# Antibody variants against a bacterial EVE domain-containing protein

The target is an EVE domain-containing protein from bacteria, and the binder is an antibody Fv. Every structure here is a computed model, and every binding outcome is a prediction rather than a measurement.

Target: MSAYWAFLADPASYGWDDLVRETRAVWDGVRNAAAQRNMQRCEKGDEVLIYHTAPDKAAIGIARVVRTAYPDPNNDKLVVVDIEPVRPLERPIPLAEMKADDVLKDMSFVRMPRVAVQPITAQQWKRILKLGG

Starting binder, which is the first reference: VH: EVQLQESGPSLVKPSQTLSLTCSVTGDSVTKRVVSWIRKFPGNKLEYMGYITRTGITNYHPSLKSRISITRDTSKNQYYLQLNSVTTEDTATYYCASNGLHVWGAGTTVTVSS VL: DIVLTQSPATLSVTPGDSVSLSCRASQSIGRYLHWYQQKSHESPRLLIKYASISLSGIPSRFSGSGSGTDFTLSINSVETEDFGMYFCQQALDLILTFGGGTKLEIK

Predicted starting complex, target first:
């Protein structure tokens, strides 16, 4: 049974478009302790929602974990994972729409936008796919 | 805050090679996807191509025979080389990053004898 | 190649007017269309992504709509700082293409 995650990306630094061009990315630069703990829980095959933070403030695409947590070669106190893009959403989901949705408003990343890797429940994931395709 | 700045010659003679540098400064991003775009007289924009964090390149088909995009990640610099230029290559050249959210200031290159 | 056709080429208006700028794609690109503003002596500035996602910091008078092949950038009550070039850009292909631009100028 796959788990579901939100990876928050600064679109001015590295986002969905970059991931698609690279076909596989080391998801690095995550320093928050809670986010690091969540990355250590990622397993191969887990599905990932790529969410663009400001200025975009929208969920954009779906990726998959292809390598579980390993030491960051540039900072051995942190871990990284590898992800690959799966597909874009047919319709991007704005944050405002997530906040207004009875199921999605309670997503942890909607409530705690500073934690760059956060879990999504199966119910929330199903709702995301219904709204974004 | 990521900042990009183009540098290079403002005048290049026909048949020579145009060489430009994009210097990237900002917080911790030492590798990124960088694109080159140019704006011709008359305000037409052309996406020339890109280089990824792992060095994969892709180029506009009309430029493929004469363009090279490279990088030096130790210097956080990206390079555009355009061979065999003509007066039709006169343009303002920009580097840009990530979904074209961040653009350099641009550098105007005139190709003239 | 995906060709983007912008119309009109030039739009002359008085501050306070509301305007619509058109971008038409040669084939369906879904919602993979972005809008940029470029003022004199500045680099292009991203305004709208994915046809209708207005970026934070962009004035609310700017909005985008459309999908498939026909897209519109709307400016409600044009302000003097809005004059300049506006470009659409398709993001379906890895090699991006831009429309020819619409110049928004003072009447």

Binder residues carry the prefix H: or L: and are numbered sequentially along each chain.

## CDR-L2 and its neighbors

The first variant combined L:Y50->G and L:I53->L in CDR-L2 with L:L96->G in CDR-L3. It was computed to be strongly unfavorable, so the starting design remained the reference. There, L:Y50 packed against the target's I60 and P92, L:I53 packed against the target's P94, and L:L96 made only marginal contact with the target's R21. The model gave no reliable pose for the variant, so its new contacts cannot be read. Glycine has no side chain to replace the tyrosine ring, which may have contributed, but the three mutations cannot be separated.

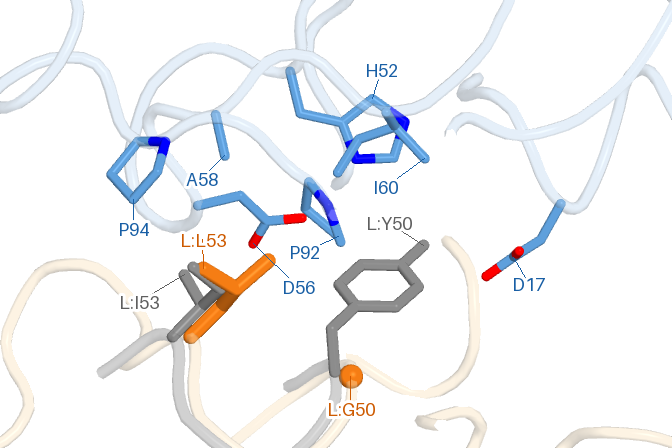
L:Y50->G and L:I53->L laid onto the earlier design's pose, with old side chains gray, new ones orange and target residues D17, H52, D56, A58, I60, P92 and P94 blue. Only one of the repeated predictions is pictured each time, with dashes for its possible hydrogen bonds; the text goes by what most predictions agree on, which may be fewer bonds.

The next variant paired H:Y50->Q in CDR-H2 with L:Y50->G in CDR-L2. It was a far poorer predicted binder, and the reference did not change. These two tyrosines share a number but sit on different chains: H:Y50 packed against the target's R21, while L:Y50 covered the target's I60 and P92. Again no trustworthy pose emerged. Two aromatic surfaces were removed at once, a plausible reason for the drop, though the share of each is unknown.

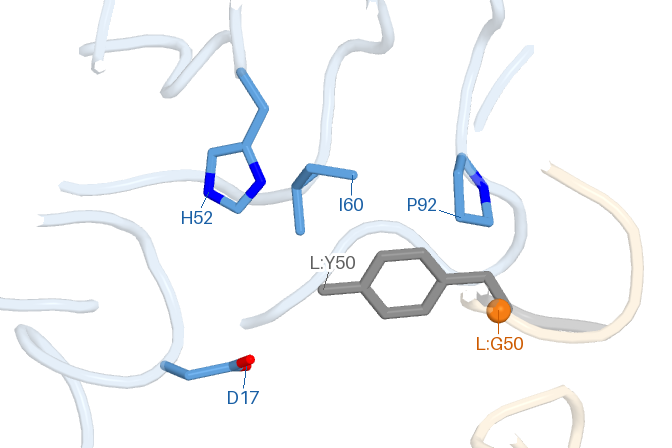
L:Y50->G laid onto the earlier design's pose, with target residues D17, H52, I60 and P92.

L:S56->L, also in CDR-L2, was then tested alone. This single mutation was computed to be highly unfavorable and was not carried forward. In the reference, L:S56 paired backbone to backbone with the target's P55, and its side chain also hydrogen-bonded to the P55 backbone. L:L56 kept only the packing against P55. H:H101 lost its hydrogen bond to the target's D56, while H:K31 gained a salt bridge with the target's D28 and L:I53 gained packing on D56. Leucine is larger than serine and its side chain cannot hydrogen-bond, which probably explains much of the loss.

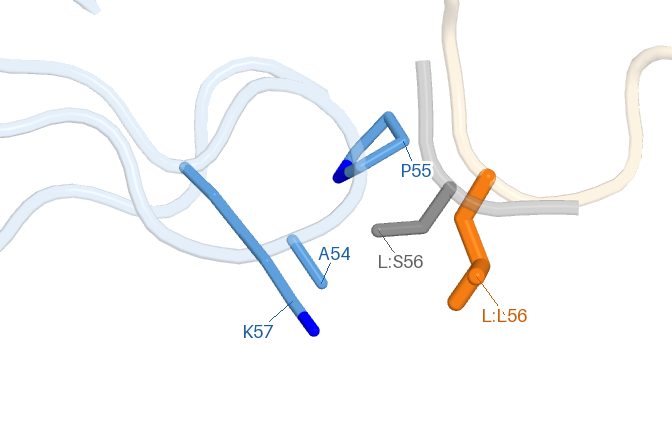
L:S56->L, with target residues A54, P55 and K57.

## CDR-L3 and the surrounding loops

In CDR-L3, L:L94->F left predicted binding essentially unchanged, so the reference stayed as it was. L:L94 reached the target's R21 through a backbone hydrogen bond. L:F94 retained that bond and added packing against the target's V20 and R21. The extra contact brought no computed benefit, and the contacts do not show why.

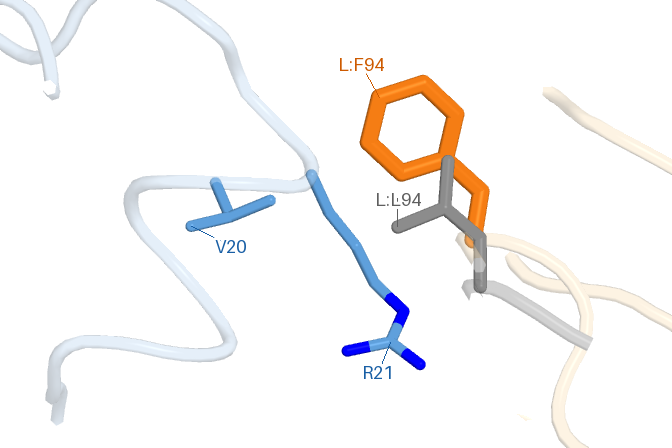
L:L94->F, with target residues V20 and R21.

Another variant changed three loops together: H:R53->K in CDR-H2, H:N98->M in CDR-H3 and L:Y32->F in CDR-L1. It was a much poorer predicted binder, and the starting design was kept. H:R53 had been a busy residue, with salt bridges to the target's E22 and D28, a side-chain hydrogen bond to the backbone of V26, and packing on Y14 and E22. H:N98 packed on the target's A12 and S13, and L:Y32 packed on P88 while hydrogen-bonding to the backbone of L89. The variant had no dependable pose. Lysine keeps arginine's positive charge but offers fewer hydrogen bonds, a possible factor that this combination cannot isolate.

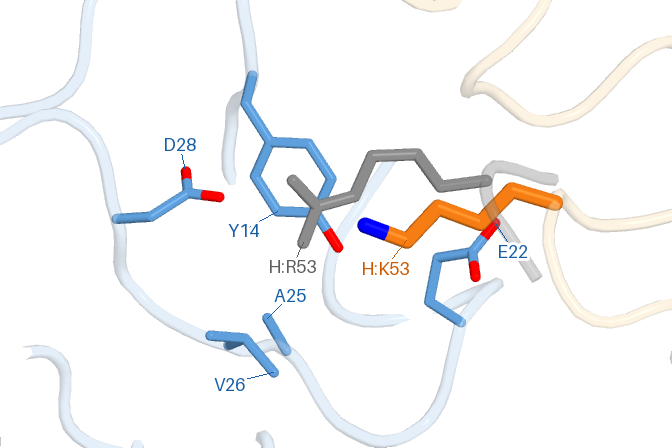
H:R53->K, with target residues Y14, E22, A25, V26 and D28.

L:Y50->K returned to CDR-L2 as a single mutation. It was computed to be far less favorable than the reference, which therefore held. The tyrosine's packing on the target's I60 and P92 was at stake, and the model found no convincing arrangement with lysine there. A charged, non-aromatic chain is likely a poor substitute for an aromatic ring against these nonpolar residues. Here the loss can be assigned to position 50 itself.

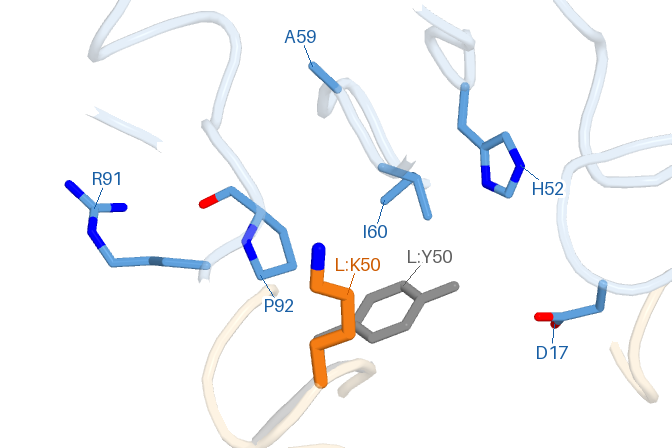
L:Y50->K laid onto the earlier design's pose, with target residues D17, H52, I60, A59, R91 and P92.

L:L94->P revisited CDR-L3. This variant was a better predicted binder and became the new reference. L:P94 preserved the backbone hydrogen bond to the target's R21, so the direct contact did not change. Elsewhere, H:K31 formed a salt bridge with the target's D28, H:T54 gained a side-chain hydrogen bond to E22, and H:N98 gained one to the backbone of S13; H:H101 lost its bond to D56. The new polar contacts may account for part of the gain, but how a change at position 94 produced them is not clear.

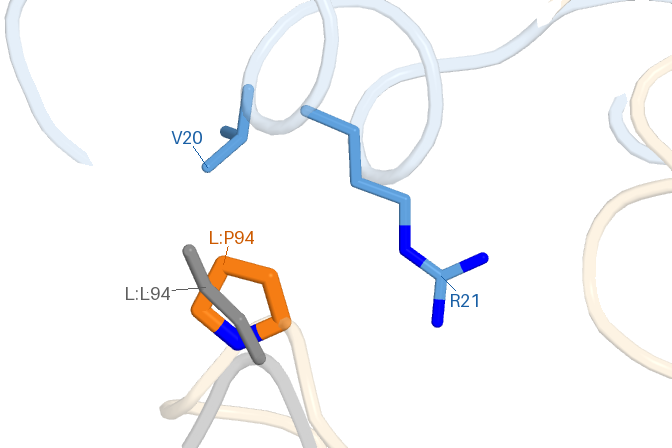
L:L94->P, with target residues V20 and R21.

## CDR-H3 and CDR-L1

H:G99->N, in CDR-H3, came next as a single mutation on the proline-bearing reference. It was a poorer predicted binder and was dropped. H:G99 had only grazed the target's P11 and D18. H:N99 formed hydrogen bonds to the P11 backbone, D18 and R21, yet three others disappeared: the H:K31 salt bridge with D28, the H:R32 hydrogen bond to the A12 backbone, and the H:Y47 hydrogen bond to R21. The added bulk and polarity at position 99 may have cost more in neighboring contacts than they supplied.

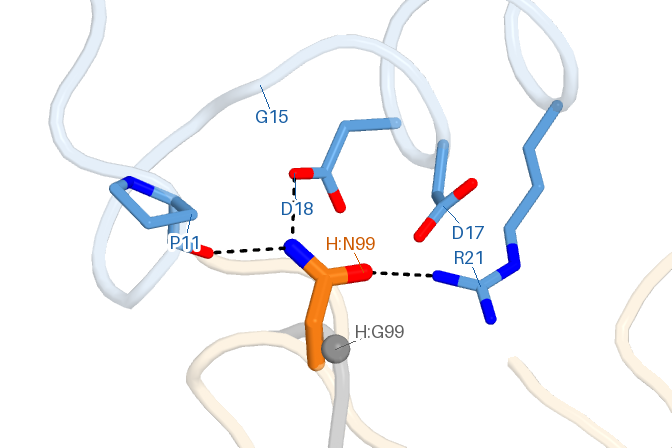
H:G99->N, with target residues P11, G15, D17, D18 and R21.

The following variant joined H:N98->S in CDR-H3 with L:R31->F in CDR-L1. It was computed to be more favorable, and both mutations entered the reference. H:N98 had packed on the target's A12, S13 and D18 and hydrogen-bonded to D18 and the S13 backbone. H:S98 kept the D18 bond and the packing on A12 and S13, and its side chain now bonded to the P11 backbone. L:F31 packed on the same target residues as the arginine had, R91 and P92. The H:K31 salt bridge with D28 was lost. Removing a positive charge beside the target's positively charged R91 may have helped, but the two mutations were not tested apart.

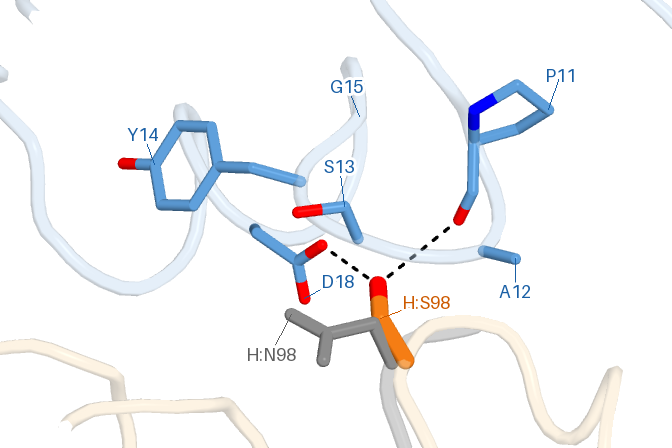
H:N98->S, with target residues P11, A12, S13, Y14, G15 and D18.

## The CDR2 loops and CDR-H3

H:Y50->F and L:S56->N changed one residue in each chain's CDR2. Together they made a poorer predicted binder, and the reference was retained. Both new residues reproduced the old direct contacts: H:F50 packed on the target's R21, and L:N56 kept its backbone pairing and packing with P55. The differences lay nearby, where H:T52 and H:T54 lost their hydrogen bonds to the target's E22. H:V33 and H:R53 gained packing on E22, and H:S98 gained a hydrogen bond to the A12 backbone. The lost polar contacts with E22 may matter, but neither mutation can be singled out.

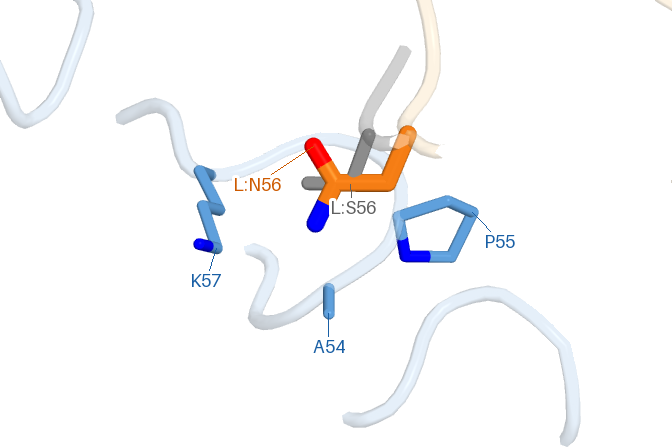
L:S56->N, with target residues A54, P55 and K57.

A heavy-chain variant then combined H:Y50->D, H:R53->K and H:S98->Y. It was computed to be far less favorable and went no further. H:D50 gained a salt bridge with the target's R21 while still packing on it. H:K53, however, lacked the arginine's salt bridge with D28 and its side-chain bond to the V26 backbone, contacting E22 instead. H:Y98 gave up the serine's hydrogen bonds to D18 and the P11 backbone and packed on D17, D18 and R21. H:Y47 also lost its bond to R21. One new charge pair probably did not offset so many lost polar contacts, though the blame cannot be divided.

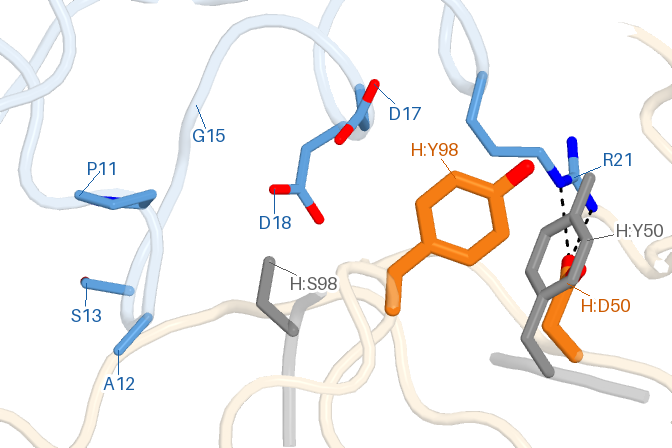
H:S98->Y and H:Y50->D, with target residues P11, A12, S13, G15, D17, D18 and R21.

H:R53->Y, H:S98->R and L:Y50->N formed another triple. Its predicted binding was far worse, leaving the reference intact. The mutations replaced the arginine that engaged the target's D28, V26 and Y14, the serine near P11, A12, S13 and D18, and the light-chain tyrosine on I60 and P92. No reliable pose was obtained. Tyrosine cannot supply the positive charge that paired with D28, one likely cost among several.

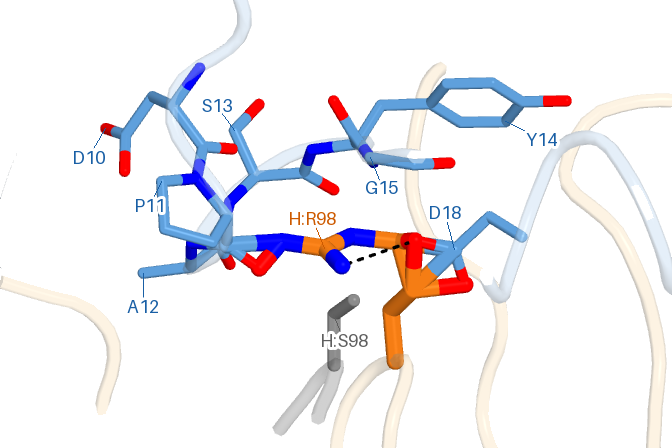
H:S98->R, with target residues D10, P11, A12, S13, Y14, G15 and D18.

H:G99->N was tried again, now with L:S54->F in CDR-L2. The pair was a much poorer predicted binder than the reference, which stayed in place. H:N99 again hydrogen-bonded to the target's P11 backbone, while L:F54, like the serine, made only slight contact with P55. H:T52 lost its hydrogen bond to E22, H:T54 its packing on E22, and H:H101 its packing on P55. H:T52 gained packing on R21, and H:R53 on E22. The bulk added at both positions may have disturbed these neighbors; the contribution of L:F54 remains unresolved.

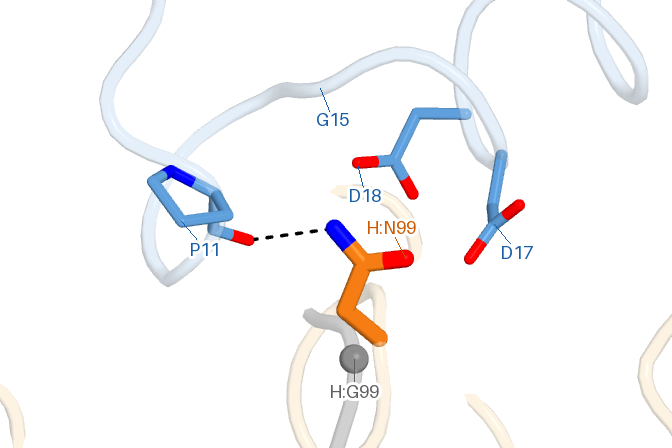
H:G99->N, with target residues P11, G15, D17 and D18.

## The light-chain loops

L:Y32->F in CDR-L1, L:S54->R in CDR-L2 and L:A91->S in CDR-L3 were introduced together. The variant was a better predicted binder and replaced the reference. L:Y32 had packed on the target's P88; L:F32 packed on P88, W16 and D17. L:S91 added a hydrogen bond to D17 where alanine had made only marginal contact, and L:F31 extended its packing to I60. L:R54 still met P55 only slightly. L:K49 lost its salt bridge and packing with D56. Broader aromatic packing and a new polar contact could explain the gain, but the credit belongs to the set.

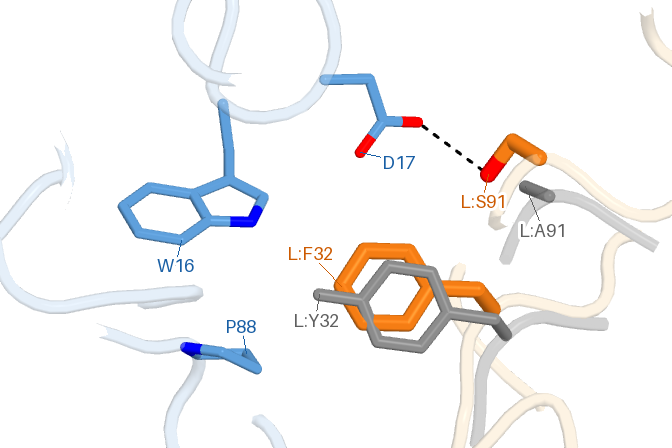
L:Y32->F and L:A91->S, with target residues W16, D17 and P88.

## The assembled interface

That last variant was the best design overall, and its predicted binding was far better than the starting design's. It carries H:N98->S, L:R31->F, L:Y32->F, L:S54->R, L:A91->S and L:L94->P.

Best design: VH: EVQLQESGPSLVKPSQTLSLTCSVTGDSVTKRVVSWIRKFPGNKLEYMGYITRTGITNYHPSLKSRISITRDTSKNQYYLQLNSVTTEDTATYYCASSGLHVWGAGTTVTVSS VL: DIVLTQSPATLSVTPGDSVSLSCRASQSIGFFLHWYQQKSHESPRLLIKYASIRLSGIPSRFSGSGSGTDFTLSINSVETEDFGMYFCQQSLDPILTFGGGTKLEIK

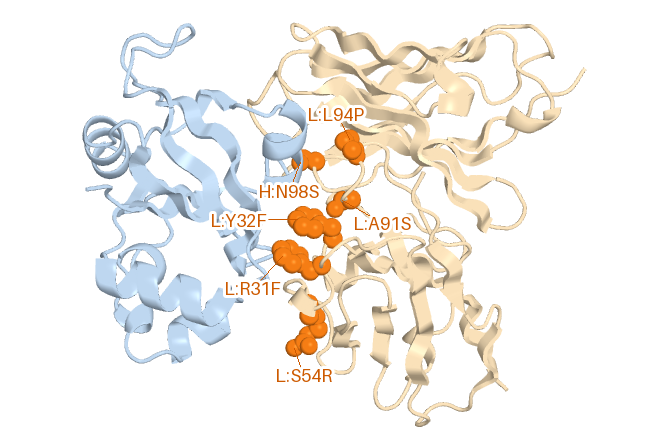
The whole final complex, with the target pale blue, the binder pale orange and the side chains that differ from the start shown as orange spheres.

## What this target wants from a binder

The predictions favor an aromatic light-chain surface over the target's I60, P88 and P92. L:Y50 is the clearest requirement: lysine alone was far worse, and glycine and asparagine appeared only in failing combinations. Phenylalanine at L:31 and L:32 belongs to the best design, although L:Y32->F also occurred in a failing triple, so its own effect is open.

At L:56, the predictions favor a small polar serine beside the target's P55. Leucine alone was far worse, and asparagine was present in a poorer pair. At L:94, proline was favored over leucine, while phenylalanine was neutral; all three kept the backbone bond to R21. Serine at L:91 suits the target's acidic D17, with credit shared among the mutations introduced beside it.

On the heavy chain, H:R53 appears to suit the acidic D28 and the V26 backbone, and H:Y50 to suit R21. Every replacement at these positions accompanied a loss, but always in combination. Small, polar serine at H:98 is part of the best design, whereas methionine, tyrosine and arginine there appeared only in failing groups. H:G99 is best left as glycine: asparagine alone was worse despite its new hydrogen bonds.

The broader caution is to avoid trading a well-fitted contact for a new one nearby. Added bonds or packing did not reliably improve predicted binding, and lessons drawn from combined mutations remain provisional until each is tested alone.